Mutational analysis of a nanobody against a Butyrivibrio sporulation protein

The target is a sporulation protein from Butyrivibrio, or possibly one domain of it.

Target sequence: MKEFSPIITIHGNKELYIENFKKIYELRNELVKIMTDESIVNIKGNNLYVEYMNDSDIKIIGNLSEVKLSEV

Starting nanobody (VHH): QVQLQESGGGLVQAGGSLRLSCAASGNISSYVWQGWYRQAPGKERELVASIDYGGSTYYADSVKGRFTISRDNAKNTVYLQMNSLKPEDTAVYYCAAVFLKRFSSRSPRYRLDEYWGQGTQVTVSS

In silico complex, binder last:
């Protein structure tokens, strides 16, 4: 049975919060890729840092330049 | 400070295997992500494989089924097992590790401390 659907929240171009992610594919100061059950969230920017993280949720803060959802 | 030391590169015939190691030393508190990149002459550096703190792995399409990333937490070492090597796998391979480091004890924010190895050459002859 499928768990909860991922929720992606973006405030302006400064904050991005993902609920119910599954894997961290890449986590760099300028590039973050997060796998969810529905999509891979591709985040580009600069000065990216983490405000909150646990096993299923992550909040990225910084200057976001691109957020792209691609197929799993 | 954290230092990363790669080893295991070399020259191998096509179809052969190599195992790369990336040993970490220094003040190692918690990895959040580790990966192997490669860069061939005249090309951009590309992510080949990664492993996150929970042990979940990622592989580039060009290496799926042939390469395996693994981690030995007791030795603070990440491995890349490379099987069925092809001439197009020829590159300098770099390991990278990313740690979360709090800005201060009162800050809710973490910076991403990125560390890179010096690289190890893998050459696959036909």
């Amino acid at each position: 049975m499928k768990e909860f659907s991922p929720i992606i929240t973006i405030h302006g171009n400064k904050e991005l919060y993902i609920e119910n992610f599954k894997k961290i594919y890449e986590l760099r100061n300028e590039l973050v890729k997060i796998m969810t059950d529905e999509s891979i969230v591709n985040i580009k920017g600069n000065n990216l840092y983490v405000e909150y993280m646990n096993d299923s949720d992550i909040k990225i803060i910084g200057n976001l330049s691109e957020v792209k959802l691609s197929e799993v | 400070q954290v230092q990363l030391q790669e080893s295991g590169g070399g020259l191998v015939q096509a179809g052969g295997s190599l195992r790369l190691s990336c040993a970490a030393s220094g003040n190692i508190s918690s990895y959040v992500w580790q990966g192997w990149y490669r860069q061939a002459p005249g090309k951009e550096r590309e992510l080949v494989a990664s492993i996150d703190y929970g042990g979940s792995t990622y592989y580039a399409d060009s290496v799926k089924g042939r390469f395996t990333i693994s981690r030995d937490n007791a030795k603070n070492t990440v491995y890349l097992q490379m099987n069925s090597l092809k001439p197009e796998d020829t590159a300098v391979y770099y390991c990278a590790a990313v740690f979360l480091k709090r800005f201060s004890s009162r800050s809710p924010r973490y910076r991403l401390d990125e560390y890179w190895g010096q690289g190890t050459q893998v050459t696959v002859s036909s």

The site lies largely on strands and centres on two target segments, K23 to N29 and V50 to N54, which mix hydrophobic and charged side chains. All structures and binding outcomes described here come from computation, not measurement. Each mutant is compared with the parent, the best design up to that point. Numbering is sequential along each chain, rather than following an antibody scheme.

1. For the mutant with T57->W in CDR2 and E114->Q in CDR3, binding probably deteriorates. In the parent, binder T57 only grazes the target, whereas E114 forms a salt bridge with target R28 and hydrogen bonds to N29. The mutant yields no reliable pose. Removing the charge or adding the bulky indole could be responsible.

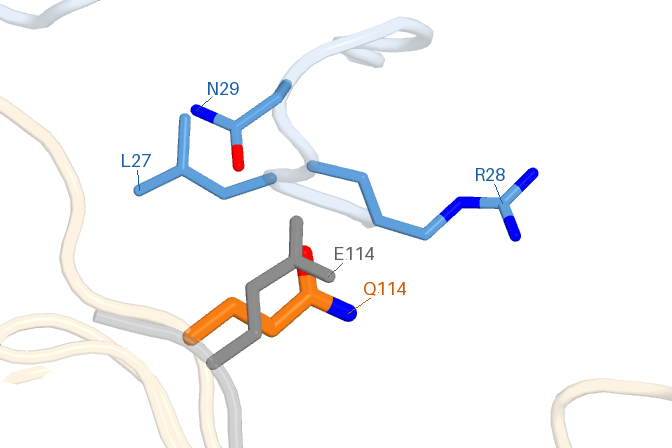
E114->Q beside target L27, R28 and N29, with the old side chain gray, the new one orange and target residues blue. Throughout, dashed lines are the polar contacts of just the one model drawn; some don't hold up in repeat predictions, and the text doesn't count them.

2. With Y110->S and R111->H in CDR3, the interaction is predicted to be essentially unaffected, and the parent stays. The binder loses the backbone hydrogen bond between position 110 and target V50, and L112 leaves target R28 and N29, while V98 gains contact with target L27. Position 111 remains marginal to target Y49. These shifts may roughly cancel.

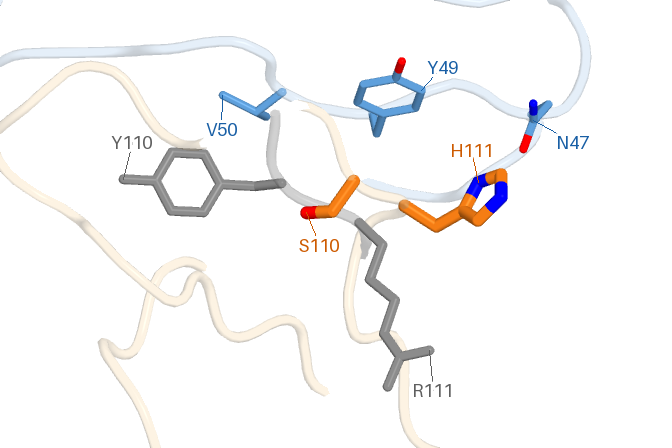
Y110->S and R111->H with target N47, Y49 and V50.

3. Carrying D52->Y in CDR2 and V98->F in CDR3, the binder is expected to attach far less firmly. Binder D52 hydrogen-bonds to the backbone of target I24, and V98 sits just within reach of target L27. No dependable pose emerges with the aromatic replacements, either of which may crowd the interface.

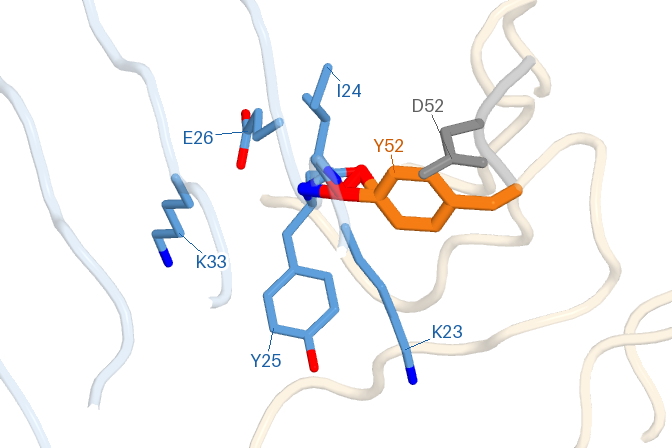
D52->Y near target K23, I24, Y25 and E26.

4. For Y58->R in CDR2, the predicted affinity declines. Binder Y58 rests against target Y25, and the mutant cannot be placed with confidence. A flexible, charged side chain is presumably a poor substitute for this ring-to-ring contact.

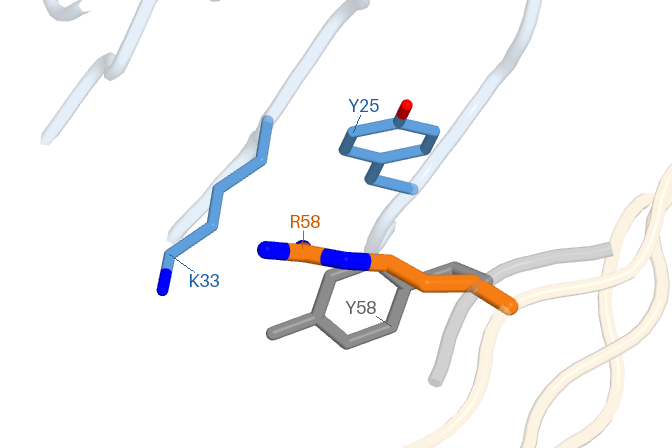
Y58->R with target Y25 and K33.

5. For the mutant combining D52->N and R111->E, binding probably weakens. Asparagine keeps the shape of binder D52 but lacks its charge, and may bond less well to the target I24 backbone. Glutamate reverses a charge at the fringe, near target Y49. The pose becomes uncertain, and the two effects cannot be separated.

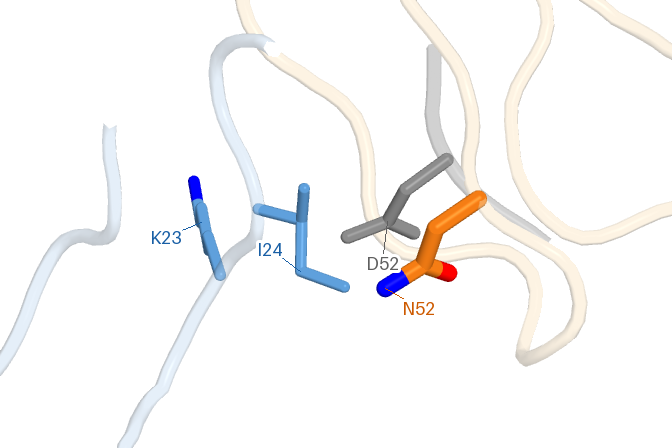
D52->N beside target K23 and I24.

6. With Y53->D and Y58->K in CDR2, the interaction is predicted to be strongly disfavoured. In the parent, binder Y53 covers target I24 and hydrogen-bonds to the N54 backbone, while Y58 meets target Y25. No reliable pose remains, plausibly because charged groups replace rings that lay against nonpolar surface.

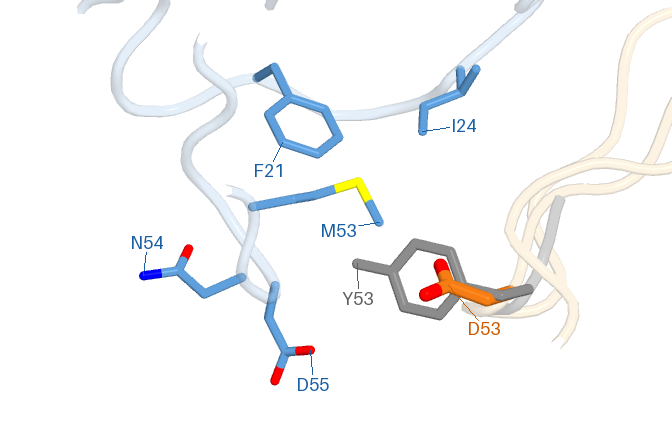
Y53->D among target F21, I24, M53, N54 and D55.

7. Carrying G54->K in CDR2, the binder is expected to attach more firmly. The glycine has no consistent target contact. Lysine reaches the backbone of target K22 and D55 with hydrogen bonds and lies along D55, whose acidic side chain may also attract it. Elsewhere, the backbone of binder L112 gains a hydrogen bond to target N29. This mutant becomes the parent.

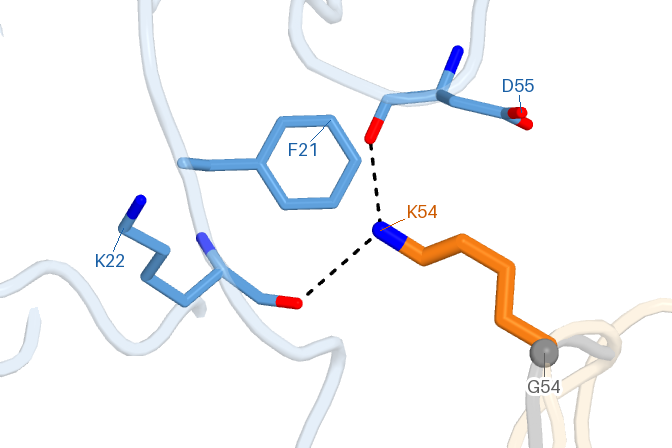
G54->K with target F21, K22 and D55.

8. For L112->I in CDR3, the predicted affinity improves. Leucine contacts target L27, R28 and N29. Isoleucine gives up N29, including the hydrogen bond, but extends to target L48, Y49 and V50, suggesting that its branching better fits the largely hydrophobic surface between the segments. Binder L100 also gains target M53 and R109 gains Y49, although V32 loses L27. The mutation is carried forward.

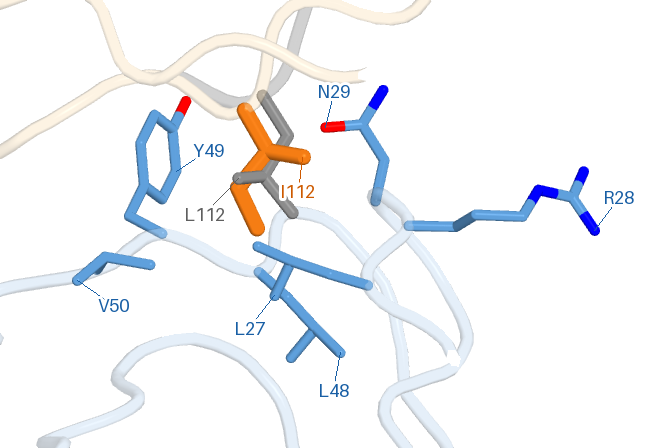
L112->I amid target L27, R28, N29, L48, Y49 and V50.

9. For the mutant with K54->E and, in CDR3, F103->W, binding probably deteriorates. Glutamate loses the lysine's hydrogen bonds to the target K22 and D55 backbone and scarcely reaches D55. Binder D52 and Y53 also lose packing against target I24, and Y53 a hydrogen bond to D55. Either ring at 103 contacts target Y49, so the charge reversal is the likelier cause, though it is not tested alone.

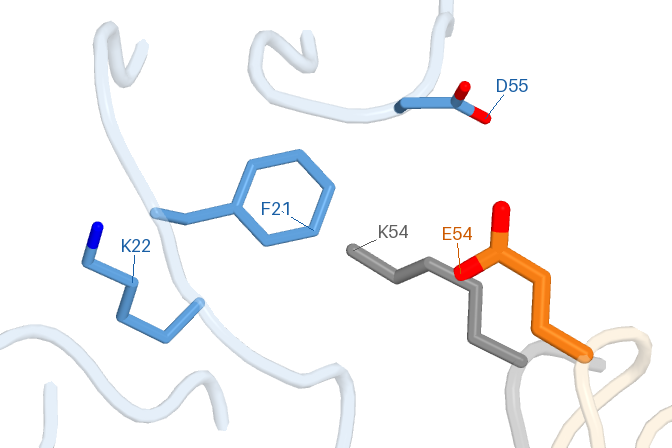
K54->E with target F21, K22 and D55.

10. With Y31->F in CDR1 and Y53->F, the interaction is predicted to be favoured. Neither ring at binder position 31 consistently touches the target. At 53, phenylalanine forgoes hydrogen bonds to target N54 and D55 but nestles against F21, I24, M53 and D55, while binder V32 picks up contact with M53. A nonpolar ring may suit this patch, although the gain belongs to the pair. Both mutations enter the parent.

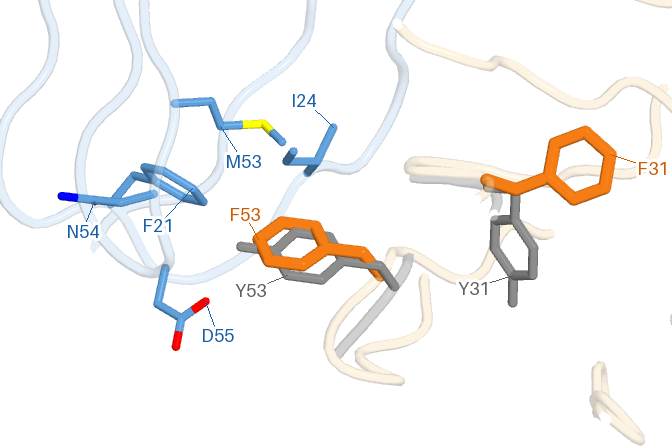
Y53->F and Y31->F, shown with target F21, I24, M53, N54 and D55.

11. Carrying W33->P in CDR1 and S56->T in CDR2, the binder is expected to attach much less firmly. Binder W33 spans target I24 to L27 and hydrogen-bonds to the Y25 backbone. Proline, small and unable to donate a hydrogen bond, loses Y25 altogether. Binder V32 and F53 also leave target M53, and K54 stops lying against D55. Threonine keeps the serine's contact with target K23, so suspicion falls mainly on the proline.

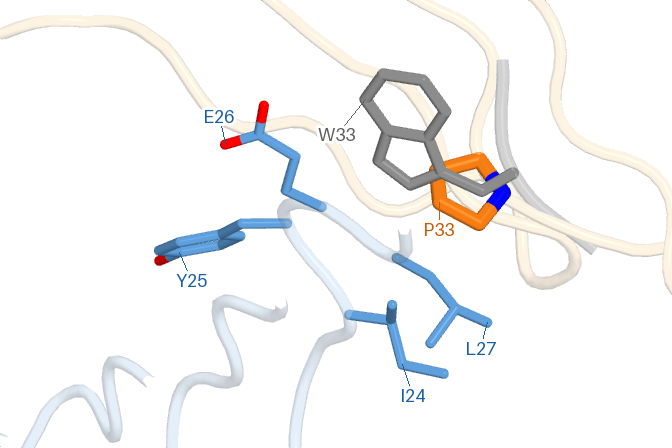
W33->P over target I24, Y25, E26 and L27.

12. For V98->I, the predicted affinity declines. Both side chains contact target L27, while binder E114 loses a hydrogen bond to target N29. The extra carbon may nudge CDR3 out of place, but the contacts offer no clear explanation.

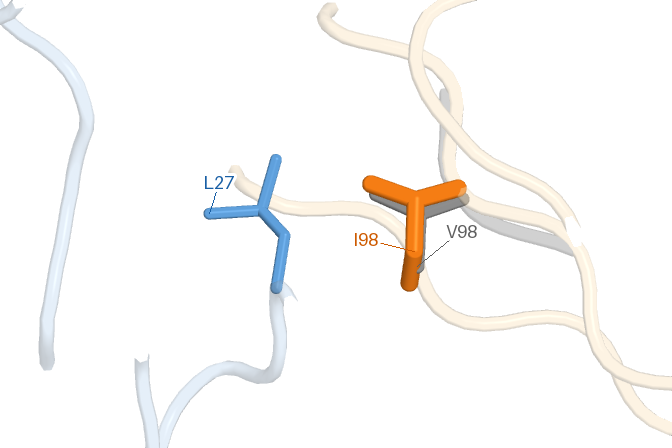
V98->I next to target L27.

13. For the mutant combining Y58->R and V98->E, binding probably deteriorates sharply. Charged residues replace the binder's nonpolar contacts with target Y25 and L27, and no credible pose results. Y58->R was unfavourable alone in an earlier parent, and a carboxylate against leucine may add to the penalty.

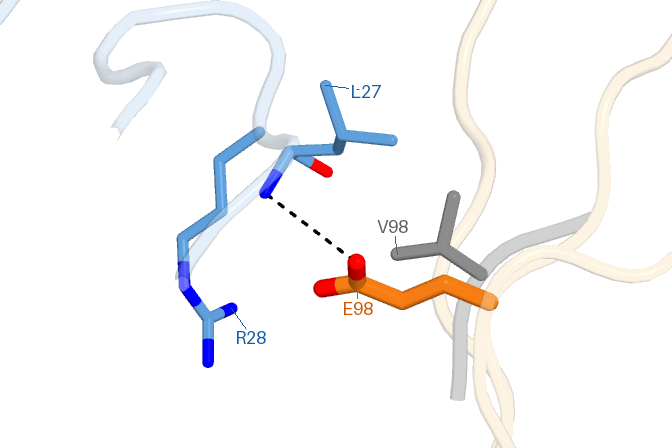
V98->E near target L27 and R28.

14. With D52->E, the interaction is predicted to be disfavoured. Glutamate still touches target I24 but loses the aspartate's hydrogen bond to its backbone, and binder E114 loses a hydrogen bond to target N29. Since the charge is unchanged, side-chain length appears to matter here.

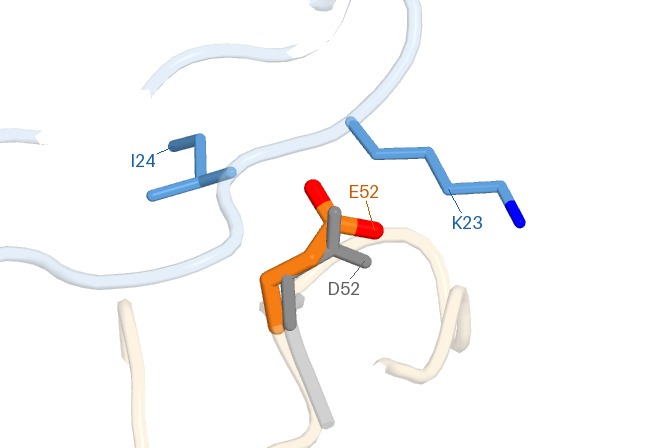
D52->E beside target K23 and I24.

15. Carrying S50->E in CDR2, the binder is expected to attach far less firmly. The small serine hydrogen-bonds to the backbone of target Y25, and the mutant has no trustworthy pose. Glutamate is probably too long for this space and may be repelled by target E26.

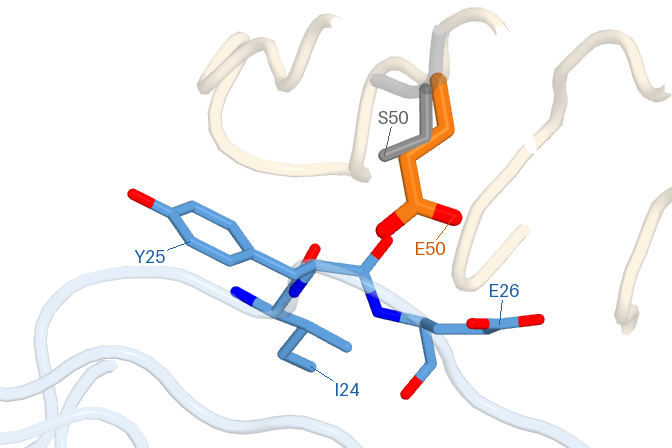
S50->E, overlaid on the parent's pose, with target I24, Y25 and E26.

16. For S56->G with R109->I in CDR3, the predicted affinity improves. Glycine retains only a faint contact with target K23. Isoleucine meets target Y49 and I61, as arginine does in the parent, where the starting design's salt bridge to target E51 is no longer seen. A hydrophobic residue may suit these neighbours better, or glycine may relax CDR2. Both mutations are kept.

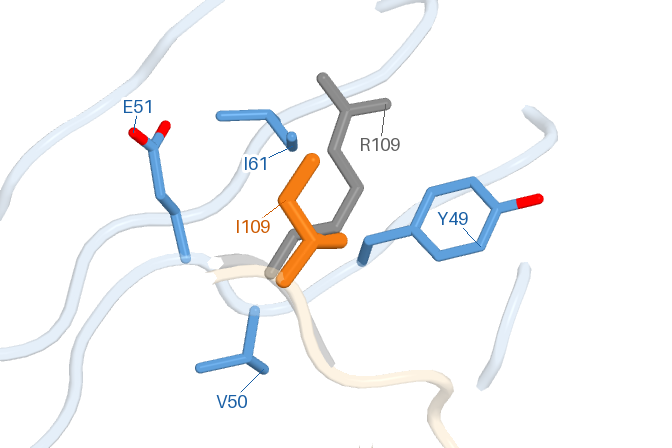
R109->I with target Y49, V50, E51 and I61.

Mutant 16 is the best design overall, carrying Y31->F, Y53->F, G54->K, S56->G, R109->I and L112->I. It is predicted to bind far better than the starting nanobody, with a confidently modelled interface.

Final sequence: QVQLQESGGGLVQAGGSLRLSCAASGNISSFVWQGWYRQAPGKERELVASIDFKGGTYYADSVKGRFTISRDNAKNTVYLQMNSLKPEDTAVYYCAAVFLKRFSSRSPIYRIDEYWGQGTQVTVSS

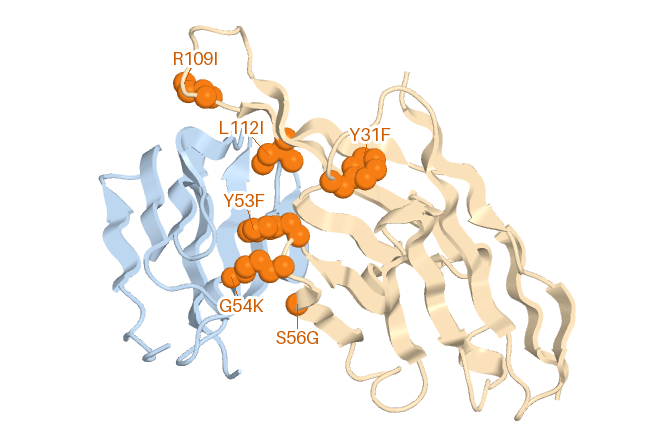
The final complex, with the target pale blue, the binder pale orange and side chains that differ from the start as orange spheres.

The predictions favour a binder that hydrogen-bonds to the exposed backbone of target K22 to Y25 and covers the adjoining hydrophobic surface. On the binder, this means a small S50, a short acidic D52 and a long basic K54, with aromatic W33 and Y58 against target Y25. Compact V98 and branched I112 suit target L27 and the nearby L48 to V50 stretch. F53 over target F21, I24 and M53, and I109 against target Y49 and I61, also appear favourable, although each arrived with a second mutation. Binder E114 retains its pairing with target R28, supported by framework Y37 and W116.

The predictions argue against lengthening binder residues 50, 52 or 98 and against replacing Y58 with a basic residue. Less directly, because the evidence comes from paired mutations, they also discourage proline at 33, acidic residues at 53, 54 or 98, and neutralising E114.